# Editing a minibinder against a Trichoderma CFEM domain-containing protein

The target is a CFEM domain-containing protein from Trichoderma, possibly a single domain of it.

Target sequence: MKSFVSTLYITLLTTSVLTVTALDAQTCFEVCSKPAIEEQCPSAAVECTCKNEEFISLLYMCIQRTCQESLNEAEAIHTNMCE

Starting binder: QNSKAYKVIEQIMIKFQELAEKQGIDFSEALEDNPDVFSSIAKNIKSLKLFKFILKGMFKLLLKKQKIDEEIRKEIEEEIDKEIDKLIKELEKN

All structures and outcomes here are computed predictions, so real binding may differ.

## Step 1: E32R and L50D

Q: Would E32R with L50D mature the affinity of the starting binder, the initial baseline?

A: No, predicted affinity erodes sharply, and no reliable pose emerges. Binder E32 has no lasting contact, whereas L50 rests against target Y60 and E75. Aspartate there plausibly loses that packing and repels E75, though neither edit is tested alone.

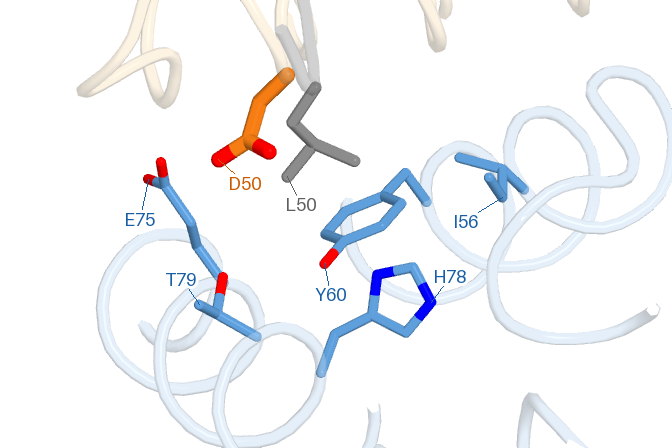
L50D overlaid on the earlier pose near target Y60 and E75, with the old side chain gray, the new orange and target residues blue. Dashes in these pictures mark polar contacts in a single prediction; a bond that most other predictions lack is treated as absent in the text.

## Step 2: S39A and L61F

Q: Which way does predicted affinity move with S39A and L61F?

A: Steeply downward, with no dependable placement. Binder S39 makes no steady contact, while L61 nestles against target E54 and L58. Phenylalanine may be too bulky there, but S39A could share the blame.

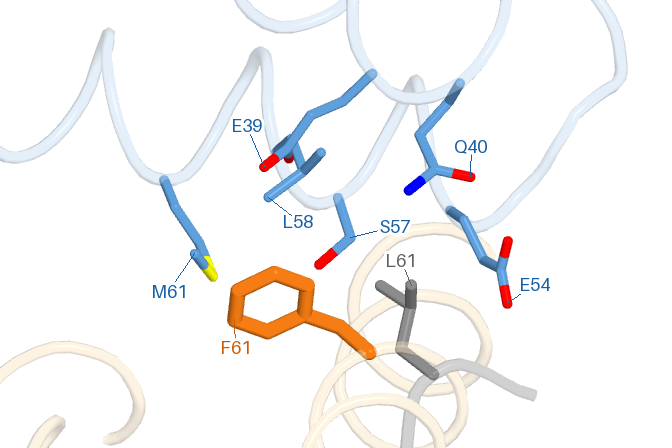
L61F beside target E54 and L58.

## Step 3: V37D and F53K

Q: Is the variant with V37D and F53K expected to bind less or more avidly?

A: More avidly, and it becomes the baseline. Binder D37 keeps valine's contact with target M61 and adds a salt bridge to target R65. Binder K53 only grazes target E53 and I56, where phenylalanine lay close, but brings positive charge to an acidic patch. Either edit, or both, may help.

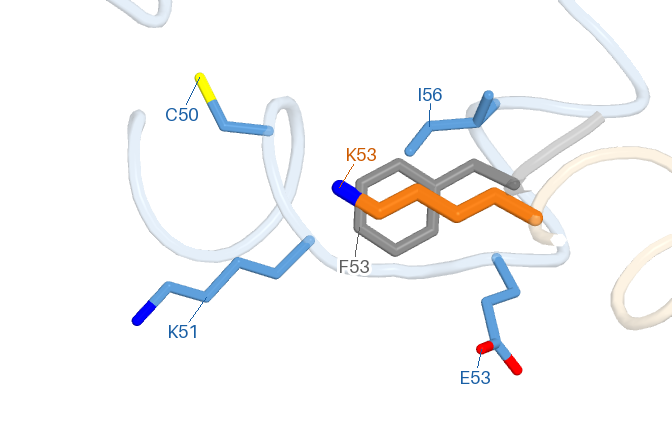
F53K near target C50, E53 and I56.

## Step 4: G57D and K64L

Q: Do G57D and K64L improve binding?

A: No, a large regression is predicted, without a trustworthy pose. Binder G57 skims target E53, E54 and S57, and binder K64 forms a salt bridge with E54. Together the edits probably crowd an acid against acids while removing a favorable charge pair.

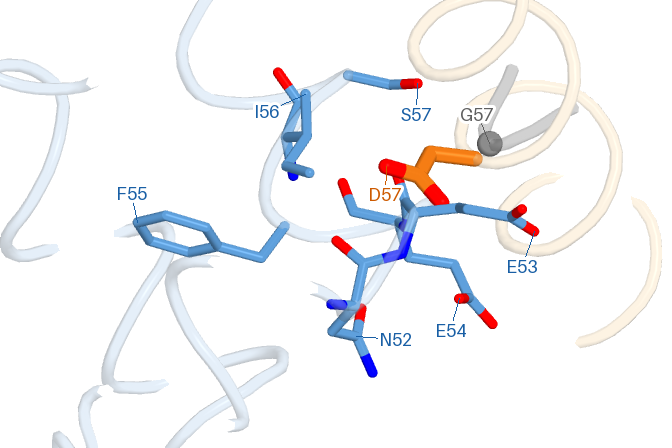
G57D overlaid on the earlier pose near target E53, E54 and S57.

## Step 5: L61E

Q: Which is predicted to bind more tightly, the L61E variant or the baseline?

A: The baseline, by far; the variant cannot be placed reliably. The binder's leucine fits against target E54 and L58, where glutamate would likely repel the first and offer the second little nonpolar surface.

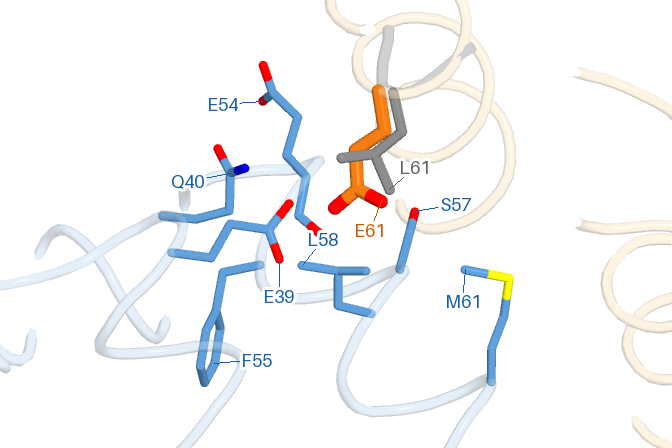
L61E overlaid on the earlier pose near target E54 and L58.

## Step 6: K53F and L61M

Q: Would K53F with L61M count as affinity-maturing?

A: No, modelled affinity erodes greatly. Binder F53 again lies against target E53 and I56, and the methionine keeps leucine's partners, target E54 and L58. These contacts do not explain the drop, which may reflect the lost positive charge, methionine's flexibility, or both.

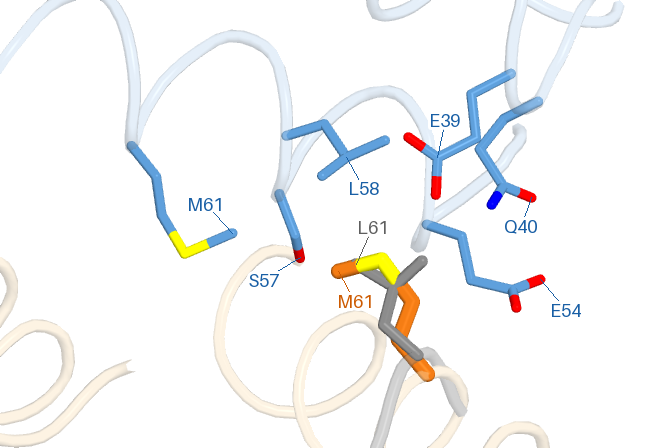
L61M beside target E54 and L58.

## Step 7: N44L

Q: In which direction does N44L move affinity?

A: Far downward in the prediction, leaving the pose uncertain. Binder N44, in a loop, sits against target Q64. Leucine may suit that polar neighbor poorly or disturb the loop's shape.

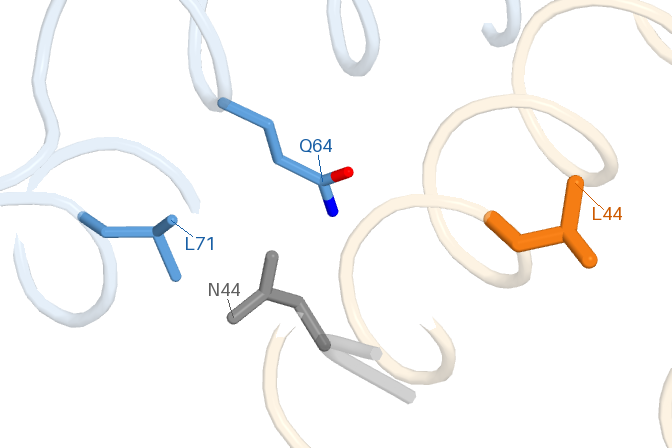
N44L overlaid on the earlier pose near target Q64 and L71.

## Step 8: S40N

Q: Does the S40N variant bind less or more avidly than the baseline?

A: More avidly, as modelled, so S40N is carried forward. The binder's serine brushes target Q64, and asparagine lightly reaches target R65 too. Elsewhere, binder N34, I41 and N44 settle against target R65, Y60 and L71 respectively, and binder D81 no longer sits near the like-charged target E53. The benefit seems indirect.

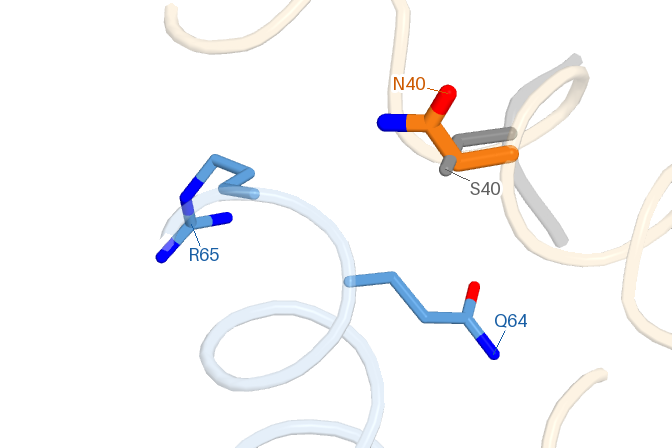
S40N beside target Q64 and R65.

## Step 9: Q17Y

Q: Does Q17Y represent an improvement?

A: No, predicted binding is about the same, and the baseline stays. Binder position 17, in helix 1, has no regular target contact with either side chain. Binder N34 and I41 lose their packing with target R65 and Y60 at no evident cost, suggesting those contacts are not decisive.

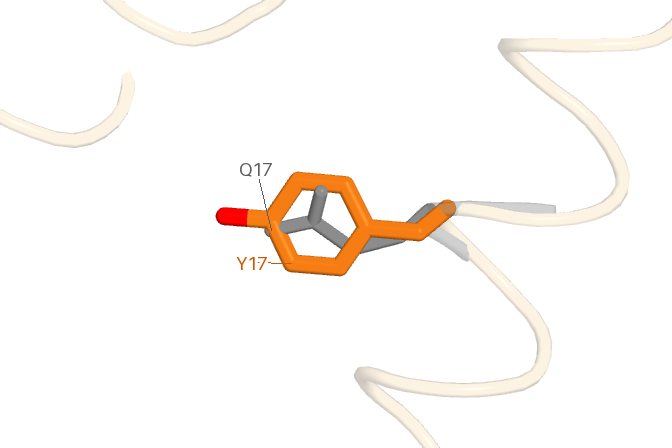
Q17Y, with no target residue near enough to draw.

## Step 10: I41L and N44D

Q: Compare the variant carrying I41L and N44D with the baseline: which binds more tightly?

A: The baseline, by a wide predicted margin. Binder I41 leans on target Y60 and has a backbone hydrogen bond with target Q64, whereas leucine merely grazes Q64. Binder D44 hydrogen-bonds to Q64 and still touches target L71, but the pose shifts and binder K46 loses its salt bridge to target E75. Either edit could be responsible.

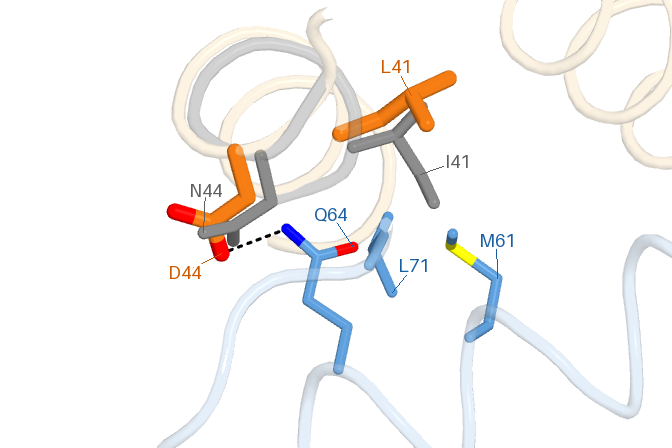
I41L and N44D near target M61, Q64 and L71, with the old binder overlaid on the new pose.

## Step 11: Q11K and S47D

Q: Would Q11K with S47D mature affinity?

A: No, computed affinity stays roughly flat, and neither edit is kept. Neither binder position holds a steady target contact in the baseline or the variant, which probably explains why the new charges are tolerated.

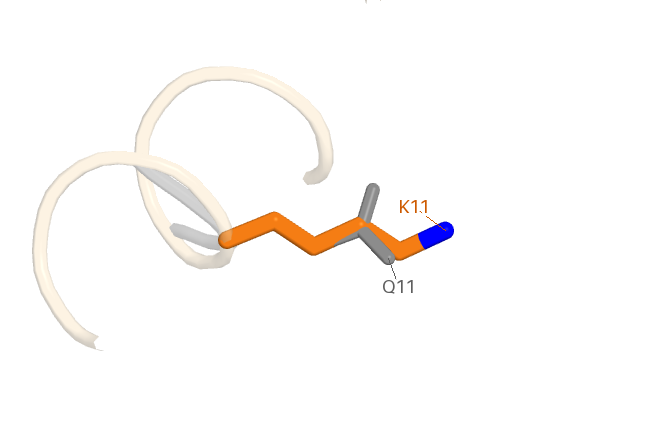
Q11K, with no target residue within drawing range.

## Step 12: N40S and I54L

Q: Where does predicted affinity go with N40S and I54L?

A: Sharply downward. Binder L54 keeps isoleucine's contacts with target S57 and Y60 and adds target I56. However, binder I41 loses its packing with Y60 and its backbone hydrogen bond with target Q64. Undoing the helpful S40N probably contributes, so the effect of I54L itself is unclear.

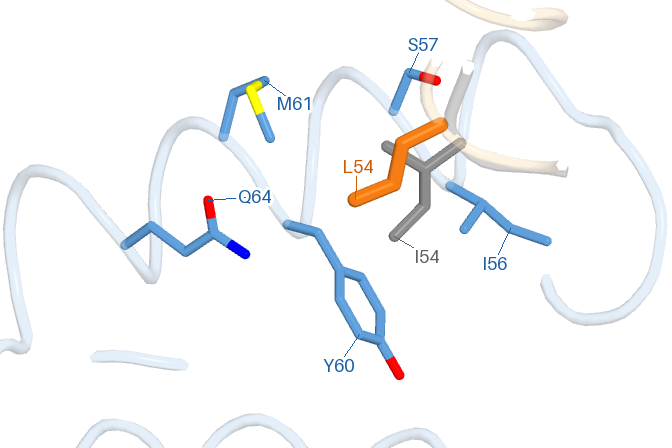
I54L among target I56, S57 and Y60.

## Step 13: K46D and K56L

Q: With K46D and K56L, is binding expected to be less or more avid?

A: Less avid. Binder K46 hydrogen-bonds to target N72 and pairs with target E75; aspartate loses both links, and the pose moves. Binder L56 lies against target E53 much as lysine did. K46D looks the likelier cause, though it is not isolated.

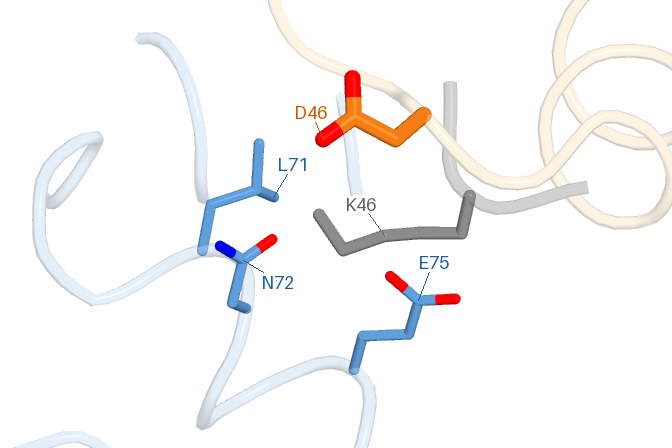
K46D near target L71, N72 and E75.

## Step 14: K53T and L61D

Q: Do K53T and L61D amount to an improvement?

A: No, they bring a large predicted regression, with no convincing pose. Threonine removes the binder's positive charge near target E53, while aspartate replaces the leucine resting on target E54 and L58. The latter echoes L61E, although both edits may matter.

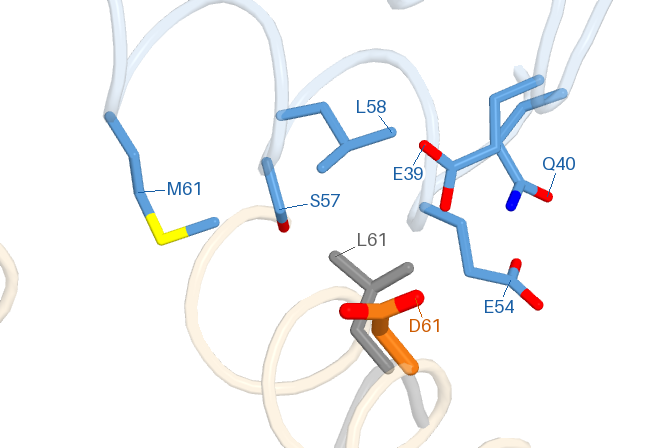
L61D overlaid on the earlier pose near target E54 and L58.

## Step 15: M58T

Q: Which is modelled to bind more tightly, the M58T variant or the baseline?

A: The baseline is. Binder T58 keeps the backbone hydrogen bond with target S57 and adds another hydrogen bond to it, but loses methionine's contact with target M61 as the pose shifts. Long nonpolar reach appears to be worth more here than the added polar link.

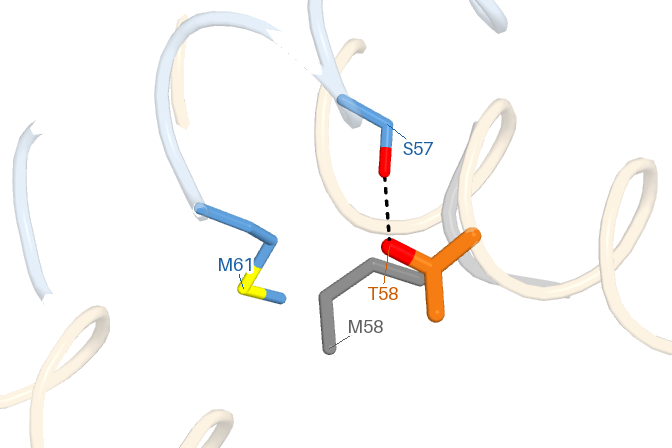
M58T near target S57 and M61, with the old binder overlaid on the new pose.

## Step 16: I25V

Q: Is I25V an affinity-maturing edit?

A: No, predicted affinity is essentially level, so the baseline stands. Neither side chain at this binder loop position engages the target steadily, so trimming a carbon presumably matters little.

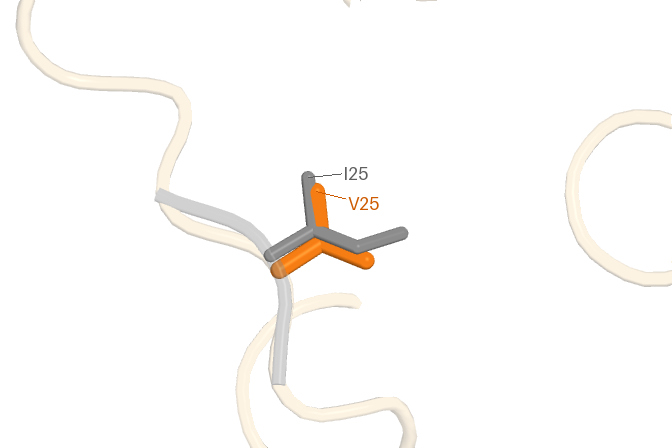
I25V, with no target residue close enough to show.

## Step 17: L50I

Q: Which way does L50I move affinity?

A: It is predicted to stay about where it is, and the edit is not kept. Binder I50 still meets target Y60 and also reaches target I56, while binder D81 again approaches the like-charged target E53. A similar nonpolar side chain seems acceptable here.

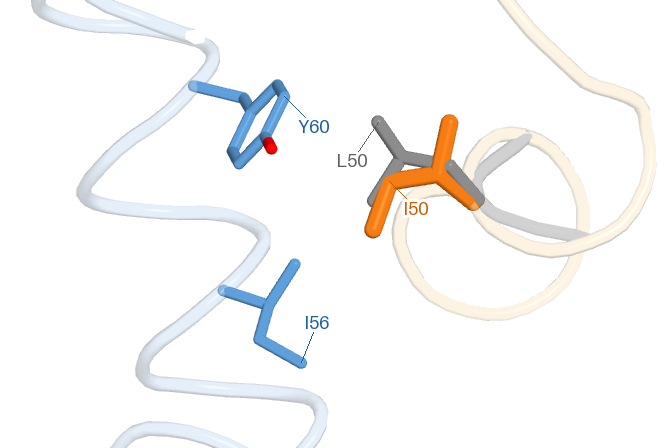
L50I near target I56 and Y60, with the old binder overlaid on the new pose.

## The design with V37D, S40N and F53K

The best design comes from step 8. It has a confidently modelled interface and is predicted to bind far better than the start.

Final binder: QNSKAYKVIEQIMIKFQELAEKQGIDFSEALEDNPDDFSNIAKNIKSLKLFKKILKGMFKLLLKKQKIDEEIRKEIEEEIDKEIDKLIKELEKN

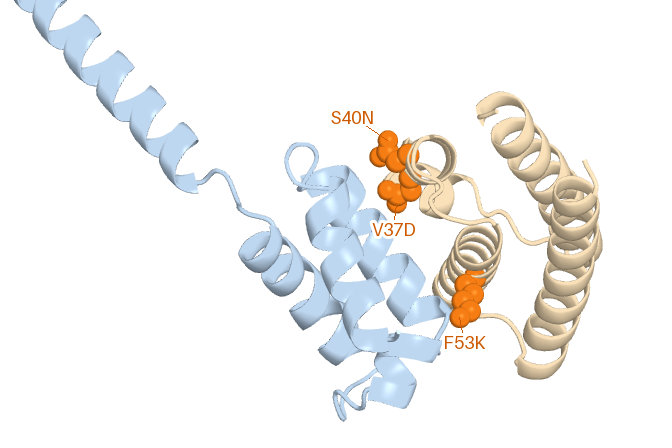
The whole final complex, with the target pale blue, the binder pale orange and the V37D, S40N and F53K side chains as orange spheres.

## What this target wants from a binder

The predictions favor nonpolar side chains along binder helix 4: leucine or isoleucine at 50 and isoleucine at 54 against target Y60, methionine at 58 against target M61, and leucine at 61 against target L58. From helix 3, binder I41 also meets Y60.

Around this core they favor complementary charges: binder D37 at target R65, binder K46 at target E75, and binder lysines 53, 56, 60 and 64 near target E53 and E54. Asparagines at binder positions 40 and 44 suit the area around target Q64.

They disfavor acids on the contact face of helix 4, leucine at binder position 44 and threonine at 58. Every variant replacing binder L61 is predicted to bind far worse, though only L61E is tested alone. Edits confined to positions without steady target contact, such as 11, 17 and 25, make little predicted difference.